# Side-chain replacements in a nanobody directed at a Sphingomonas nucleotidyltransferase

The target is a nucleotidyltransferase family protein from an unclassified Sphingomonas, possibly a single domain of it. The site consists mainly of strands and loops, where aromatic and aliphatic side chains lie among charged ones.

Target sequence: MRTAPGLTLSHRAALARVAHILGAARSPWWVIAGAAVALHGVPGTMVDDTDVLIDADDFGLVTAVPEVWSLDPGHSDHFRSARYAVAVLADIHVEFMAGLTVRQRGDWVPVVPRSREAVRLAGGTVFIPDRIDLAEMLTLFDRPKDVRRAAQLRGMAGG

Starting nanobody: QVQLVESGGGLVQPRGSLRLSCAASGFTLSGYTVSWYRQAPGKEREMVSTIVGDDGRTNYSDSVKGRFTISRDNAKNTVYLHMNSLKPEDTAVYYCNAKLRLDDPWGQGTQVTVSS

Backbone model:
């Protein structure tokens, strides 16, 4: 799926559904990774999905939705989470994660944004880490696409 | 090494059928959400079908509903896409993707060509 600095209609619809689902959240939540990079306006960001980080205490908002499937957390050598759920919303694969950690040199490091920007869309408001915080998060993930995206974010003029 | 390998593509006549396979090696596919995408020349990649987790909840794009069926066999570490009533517009490279959190391995794709 090709995205210019804007989002496709499907992505906008999926994000509107996320904003609605999390409207009653009591703790901060974020769209992260590739979708957040696209929301910051990085050109040429190809985004097939949406990754959402939420507080474990708000996870009931997510599991109450019929389209959402709560899964037992699996393991990978790279990412873990305390809670995990998946949906297909407006034909977009959406992941909801609580207590996300990433492996760094043999240790598991919490993924916790230090900032929050509101992005107002026609169907609601979503939140993303600020440009530099997102770049630092992607540097922590350290996959080739993350390193490239972090460099793109750091090279943008301040907004 | 973590790998997804698609197979089962080929040349088929209109209204024909194919079964695609997506086999995982180097990791266990159980628990992953697996999606089939397709990309025709000059077009954007589009989601075709998804099977969520081990309980088998499925989704299909409108263009393939009623013609395609996705299934998983965790004993074989494989996901299948049964494609029936094939049309020339189904011609594309078909990719599988497995997702668990931010881990999202992709296969290299298998070509499906539906010729009149």
């Amino acid at each position: 799926m090709r995205t210019a600095p804007g989002l496709t209609l499907s992505h906008r619809a999926a994000l509107a559904r996320v904003a609605h689902i999390l409207g009653a959240a009591r703790s901060p939540w974020w769209v992260i990774a590739g979708a957040a990079v696209a929301l910051h306006g990085v050109p040429g960001t190809m985004v097939d999905d949406t990754d959402v980080l939420i507080d474990a205490d708000d996870f009931g908002l997510v599991t109450a939705v019929p389209e959402v499937w709560s899964l037992d957390p699996g393991h990978s050598d790279h990412f873990r989470s305390a809670r995990y759920a998946v949906a297909v919303l407006a034909d977009i694969h959406v992941e909801f994660m609580a207590g996300l950690t990433v492996r760094q040199r043999g240790d598991w490091v919490p993924v916790v944004p230090r900032s929050r920007e509101a992005v107002r869309l026609a169907g609601g408001t979503v939140f993303i880490p600020d440009r530099i915080d997102l770049a630092e998060m992607l540097t922590l993930f350290d996959r080739p696409k993350d390193v490239r995206r972090a460099a793109q974010l750091r090279g943008m003029a301040g907004g | 090494q973590v790998q997804l390998v698609e197979s089962g593509g080929g040349l088929v006549q209109p209204r024909g059928s194919l079964r695609l396979s997506c086999a995982a090696s180097g990791f266990t596919l159980s628990g992953y959400t697996v999606s089939w995408y397709r990309q025709a020349p000059g077009k954007e990649r589009e989601m075709v079908s998804t099977i969520v987790g081990d309980d088998g909840r499925t989704n299909y794009s409108d263009s393939v509903k009623g013609r395609f069926t996705i299934s998983r066999d965790n004993a074989k570490n494989t996901v299948y896409l049964h494609m029936n009533s094939l049309k020339p517009e189904d011609t594309a490279v078909y990719y599988c993707n497995a997702k668990l959190r931010l881990d999202d391995p992709w296969g290299q794709g298998t070509q499906v060509t539906v010729s009149s």

All structures and changes in binding are computational predictions, not measurements. Each round modifies the parent sequence, the best design so far. Replaced residues belong to the binder, and their contact partners to the target. Numbering is sequential along each chain and follows no antibody scheme.

## Round 1

Arg57Tyr alters a CDR2 residue resting on Trp69. In CDR3, Arg101Tyr changes a contact with Phe79, Tyr84 and Met97, and Leu102Ile one with Asp51, Phe79 and Phe141.

The set is predicted to stabilize the complex and becomes the parent sequence. Tyr57 stays on Trp69, Tyr101 hydrogen-bonds to the Gly74 backbone, and Ile102 adds Met97 and target Leu100. Binder Lys99 gains salt bridges to Asp51 and Glu95. Better packing and charge pairing may both contribute.

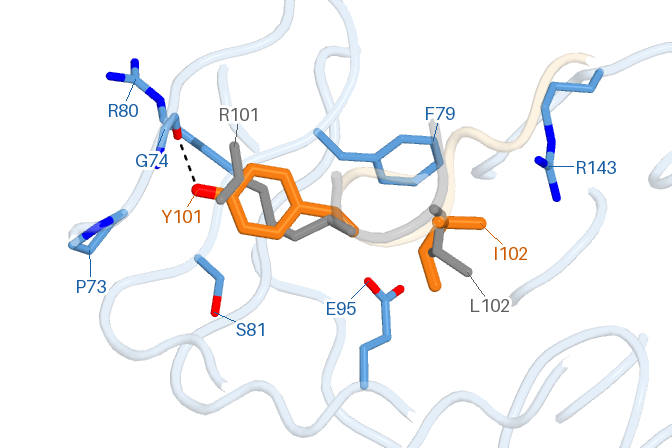
Arg101Tyr and Leu102Ile near Gly74, Phe79 and Arg143, with old side chains gray, new ones orange and target residues blue. Here and below, any dashes link polar atoms that lie close in one sampled model; a bond that most other predictions lack is treated as absent in the text.

## Round 2

Leu100Tyr replaces a CDR3 contact with Gly74 and Tyr84. Asp104Trp removes an aspartate paired with Arg143 and Lys145 but close to the like-charged Asp49.

A loss is predicted, and the parent sequence stands. Both rings merely graze the target, suggesting that their bulk finds no complementary surface.

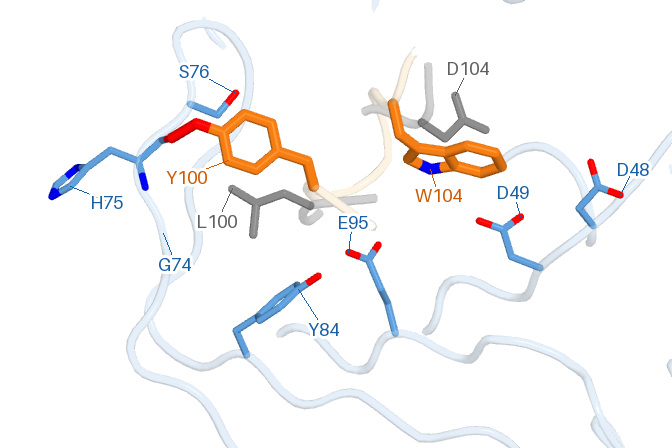
Leu100Tyr and Asp104Trp near Asp49, Gly74 and Tyr84.

## Round 3

Leu100Ser, Tyr101Met and Ile102Arg rewrite the stretch covering Gly74, Tyr84, Phe79 and Phe141.

The combination is computed to be highly unfavorable and is discarded. No reliable binding geometry emerges, so any explanation is tentative, but charge may suit the largely nonpolar pocket around position 102 poorly.

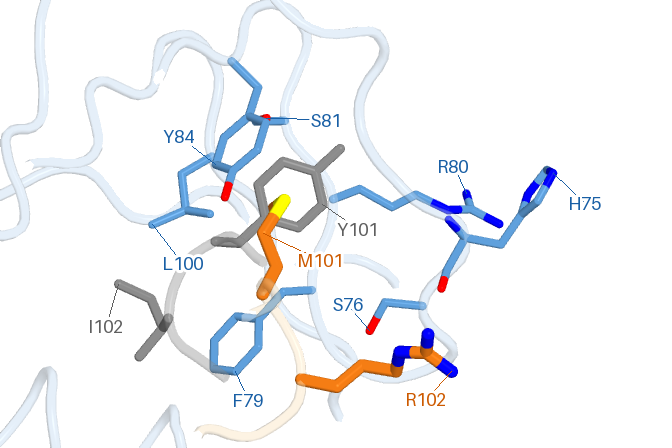
Tyr101Met and Ile102Arg near Phe79, Tyr84 and target Leu100.

## Round 4

Tyr101Val shortens a side chain spanning Gly74, Phe79, Arg80, Ser81 and Tyr84. Ile102Phe enlarges its neighbor against Phe79, Met97 and Phe141.

A predicted gain carries both forward. Val101 retains its backbone hydrogen bonds to Tyr84 and Glu95, while Phe102 reaches target Ile32 and Ala33. Fuller packing may outweigh the loss of binder Lys99's bridges to Asp51 and Glu95.

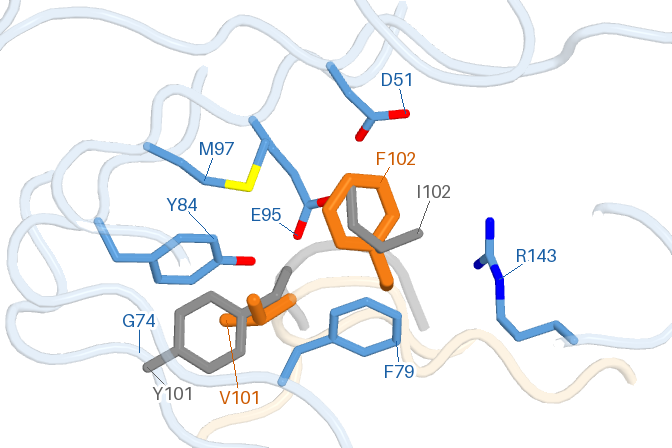
Tyr101Val and Ile102Phe near Phe79, Tyr84 and Met97.

## Round 5

Tyr57Phe removes a hydroxyl beside Trp69, Val101Ala trims the contact with Gly74, Phe79 and Tyr84, and Phe102Tyr adds a hydroxyl in the Phe141 pocket.

These changes are predicted to destabilize the complex severely and are dropped. Phe57 keeps Trp69, but Ala101 loses its packing. Tyr102 hydrogen-bonds to Arg143 while leaving Ile32 and target Leu100. Diminished nonpolar contact is a plausible cause.

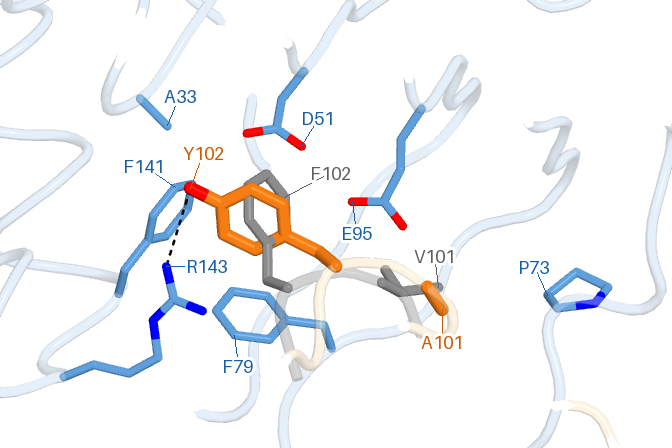
Phe102Tyr and Val101Ala near Phe79, Phe141 and Arg143.

## Round 6

Thr33Met alters CDR1 where it meets His93. In CDR2, Gly53Met changes a residue grazing Leu71, and Asn59Ile one resting on Val88.

The predicted loss is large, leaving the parent sequence in place. Met33 adds Val86 as binder Val52 loses it, Ile59 keeps Val88, and Met53 finds no lasting partner. These contacts do not explain so large a loss.

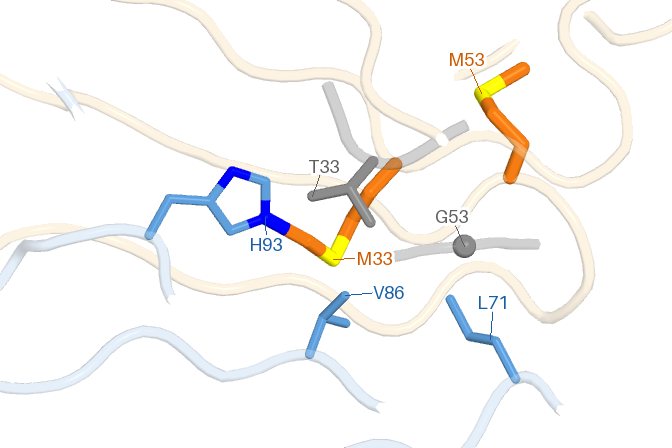
Thr33Met and Gly53Met near Leu71, Val86 and His93.

## Round 7

Tyr57Arg restores the original residue on Trp69. Leu100Arg replaces a leucine now touching His75, Ser76 and Tyr84.

Predicted stability is essentially unchanged, and neither is retained. Arg57 keeps Trp69 and bonds to the Pro66 backbone, while Arg100 forms a salt bridge with Asp72. The new polar contacts may simply offset lost packing.

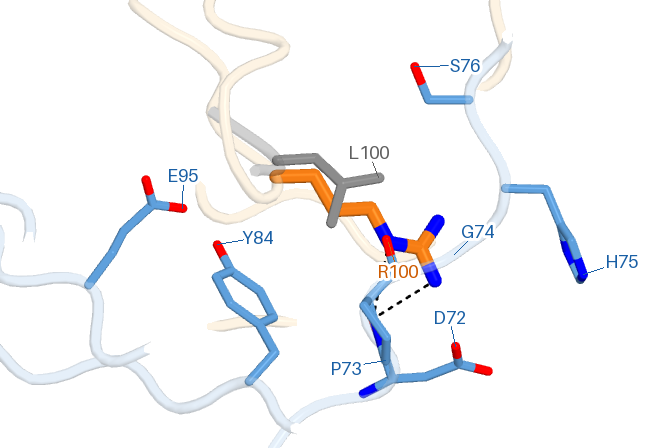
Leu100Arg near Asp72, Pro73 and Tyr84.

## Round 8

Leu100Arg again replaces the contact with His75 and Tyr84, now alongside Phe102Leu in the Phe141 pocket and Asp104Gly between Asp49, Arg143 and Lys145.

This combination is computed to be favorable and becomes the parent sequence. Arg100 pairs with Asp72, Leu102 keeps the central pocket contacts, and binder Lys99 recovers Asp51 and Glu95. Gly104 has no steady partner, giving up the salt bridges but perhaps relieving repulsion from Asp49. No single replacement can be credited.

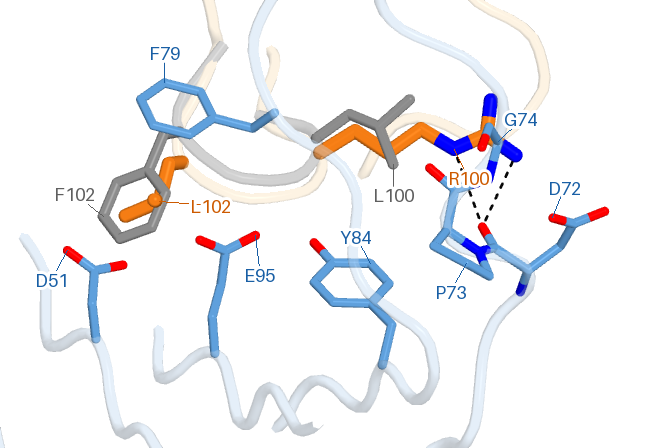
Phe102Leu and Leu100Arg near Asp51, Asp72 and Phe79.

## Round 9

Tyr57Arg revisits Trp69, Leu102Ile reshapes the contact with Met97 and Phe141, and Asp103Asn neutralizes a residue lying on Phe79.

The outcome is computed to be neutral, so the parent sequence remains. Each new residue keeps its predecessor's partners, suggesting that the pocket accepts either isomer and that position 103 needs no charge.

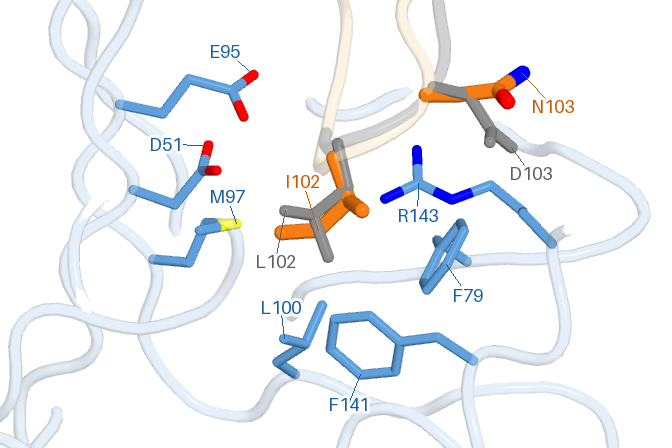
Leu102Ile and Asp103Asn near Phe79, Met97 and Phe141.

## Round 10

Val101Tyr enlarges the contact with Pro73, Phe79 and Tyr84. Leu102Gly removes the side chain touching Phe79, Met97 and Phe141.

A large predicted loss excludes the pair. Tyr101 packs broadly and bonds to Ser81, but Gly102 makes only backbone hydrogen bonds. Since an earlier parent sequence carried Tyr101, the vacated pocket is the likelier cause.

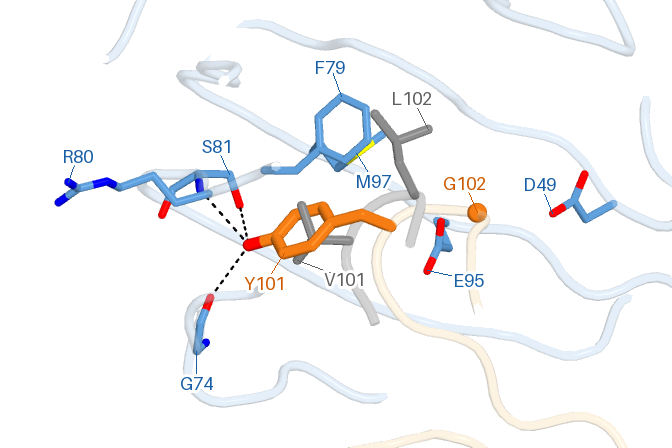
Val101Tyr and Leu102Gly near Phe79, Ser81 and Met97.

## Round 11

Tyr57Lys changes the Trp69 contact and Val101Met the contact with Phe79 and Tyr84. Lys99Pro replaces the CDR3 lysine bridging Asp49, Asp51 and Glu95.

The set is predicted to destabilize the complex greatly and is rejected. Met101 packs extensively, but Lys57 has no steady partner and Pro99 cannot form salt bridges. Leaving the acidic cluster unpaired, possibly with a distorted loop, probably matters most.

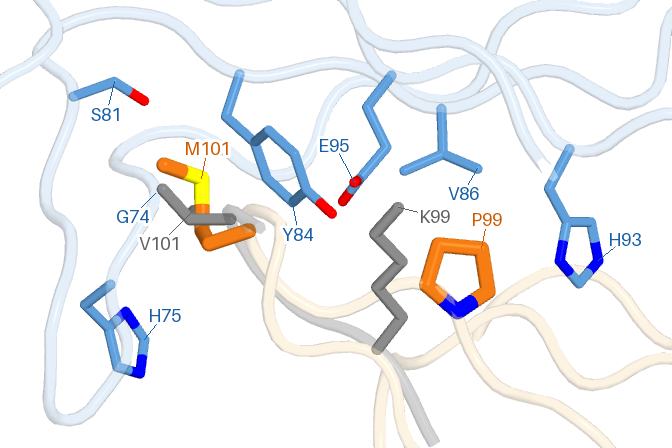
Val101Met and Lys99Pro near Tyr84, His93 and Glu95.

## Round 12

Gly53Glu adds charge beside Leu71, Arg100Pro removes the partner of Asp72 and Pro73, and Leu102Tyr alters the residue against Met97 and Phe141.

The result is computed to be very unfavorable, and the parent sequence is kept. The binder's placement is too uncertain to assign contacts. Proline could disturb CDR3, and Tyr102 also accompanied the loss in round 5.

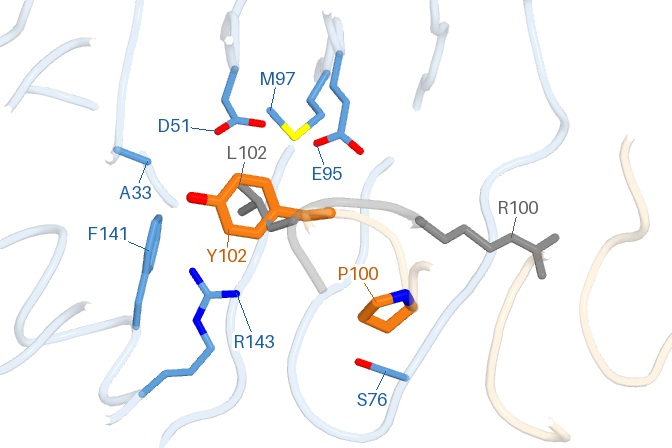
Leu102Tyr and Arg100Pro near Ser76, Met97 and Phe141.

## Round 13

Tyr57Leu exchanges the ring on Trp69 for an aliphatic group, and Val101Leu lengthens the contact with Pro73, Phe79 and Tyr84.

Neither a gain nor a loss is predicted, and the parent sequence continues. Leu57 still meets Trp69, while Leu101 trades Pro73 for Met97. Both sites appear to accept alternative nonpolar shapes.

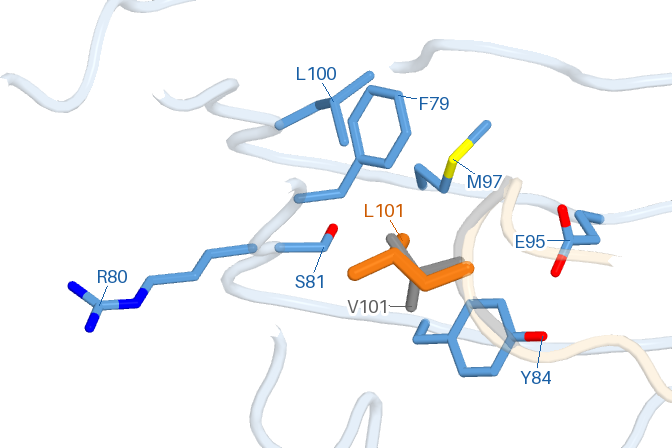
Val101Leu near Phe79, Tyr84 and Met97.

## Round 14

Thr33Arg, Tyr57Trp and Asp103Gln enlarge residues touching His93, Trp69 and Phe79, respectively.

They bring a large predicted loss and are set aside. Arg33 pairs with Asp49, Trp57 keeps Trp69, and Gln103 bonds to Ser76. Binder Lys99 loses His93, so Arg33 may crowd it, although the contacts leave the cause unclear.

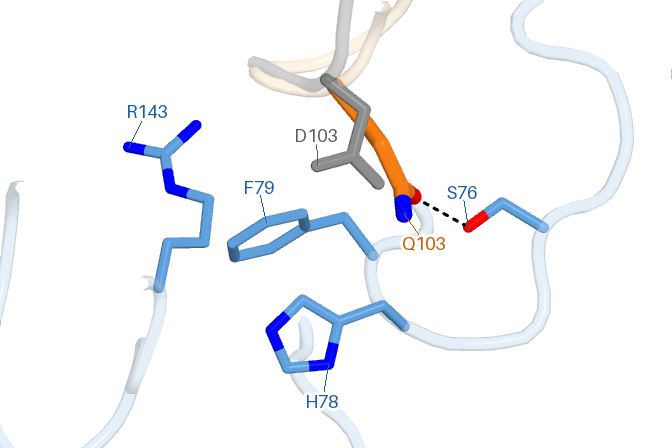
Asp103Gln near Ser76, His78 and Phe79.

## Round 15

Lys99Arg and Arg100Lys swap the basic residues facing the Asp49, Asp51 and Glu95 cluster and Asp72. Leu102Glu alters the contact with Met97 and Phe141.

These replacements are computed to be strongly unfavorable and are not kept. Arg99 bridges only Asp49, Lys100 loses Asp72, and Glu102 touches only Phe79. A carboxylate probably suits a nonpolar pocket bordered by Asp51 badly.

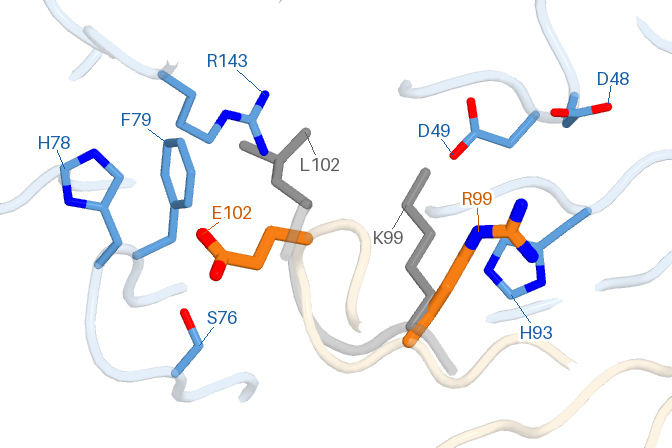
Leu102Glu and Lys99Arg near Asp49, Phe79 and His93.

## Round 16

Gly53Tyr adds a ring near Leu71, and Leu102Trp enlarges the residue against Met97, target Leu100 and Phe141.

The pair is predicted to destabilize the complex markedly and is discarded. Tyr53 finds no stable contact. Trp102 reaches target Ala33 but loses Met97, target Leu100 and the backbone bond to Arg143, suggesting that indole is too large.

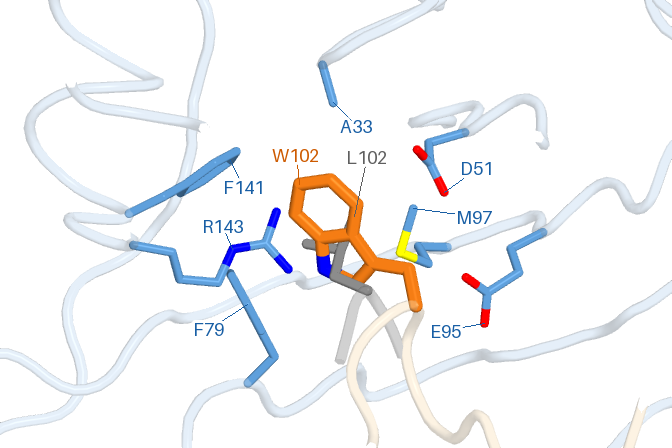
Leu102Trp near Met97, Phe141 and Arg143.

## Round 17

Tyr57Lys changes the Trp69 contact, Arg100Leu removes the bridge to Asp72, and Asp103Glu extends the residue on Phe79.

Predicted stability holds level, and the parent sequence stays. Lys57 lies on Trp69, Leu100 meets Pro73 and Tyr84, and Glu103 bonds to His78. As in round 7, packing and charge pairing seem interchangeable at position 100.

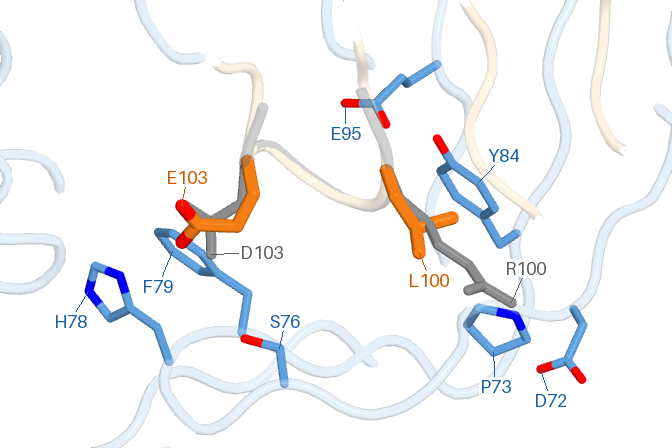
Arg100Leu and Asp103Glu near Asp72, His78 and Tyr84.

## Round 18

Thr33Tyr enlarges the contact with His93, and Val101Gly removes the side chain against Pro73, Phe79 and Tyr84.

The predicted loss is large, and neither is adopted. Tyr33 reaches Leu71, Val86 and Glu95, but Gly101, like Ala101 earlier, keeps only a backbone bond to Tyr84. Packing at position 101 may help hold the loop in place.

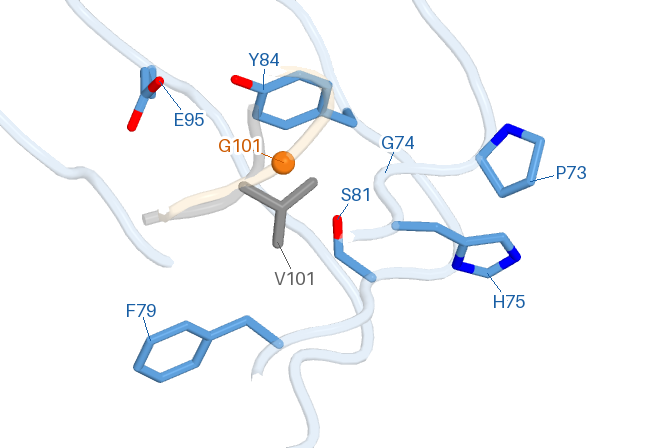
Val101Gly near Phe79, Tyr84 and Glu95.

## What the target asks of a binder

The best design comes from round 8 and carries Arg57Tyr, Leu100Arg, Arg101Val and Asp104Gly, with Leu102 restored. It shows a large predicted gain over the start and a confidently modelled interface.

Final nanobody: QVQLVESGGGLVQPRGSLRLSCAASGFTLSGYTVSWYRQAPGKEREMVSTIVGDDGYTNYSDSVKGRFTISRDNAKNTVYLHMNSLKPEDTAVYYCNAKRVLDGPWGQGTQVTVSS

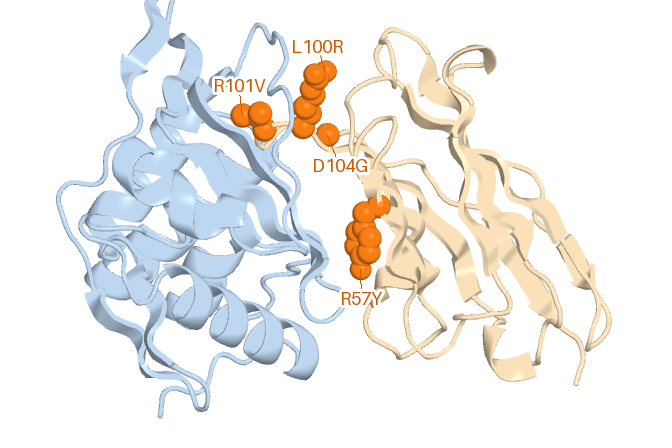
The final complex, with the target pale blue, the binder pale orange and side chains that differ from the start as orange spheres.

The predictions favor an interface centered on CDR3: lysine at 99 facing Asp49, Asp51 and Glu95; a side chain such as valine or leucine at 101 against Phe79 and Tyr84; and leucine, isoleucine or phenylalanine at 102 against Phe79, Met97 and Phe141. Backbone hydrogen bonds from 101 and 102 accompany this packing. Binder Met47, Thr50 and Val52 cover the patch around Val86 and Val88, while framework Arg45 pairs with Asp48.

Position 100 accepts arginine or leucine, 57 and 103 tolerate several residues, and glycine suffices at 104. Because replacements always came in groups, the cautions are inferences. The predictions disfavor glycine or alanine at 101; glycine, charge, tyrosine or tryptophan at 102; proline at 99 or 100; and larger residues at 33 or 53.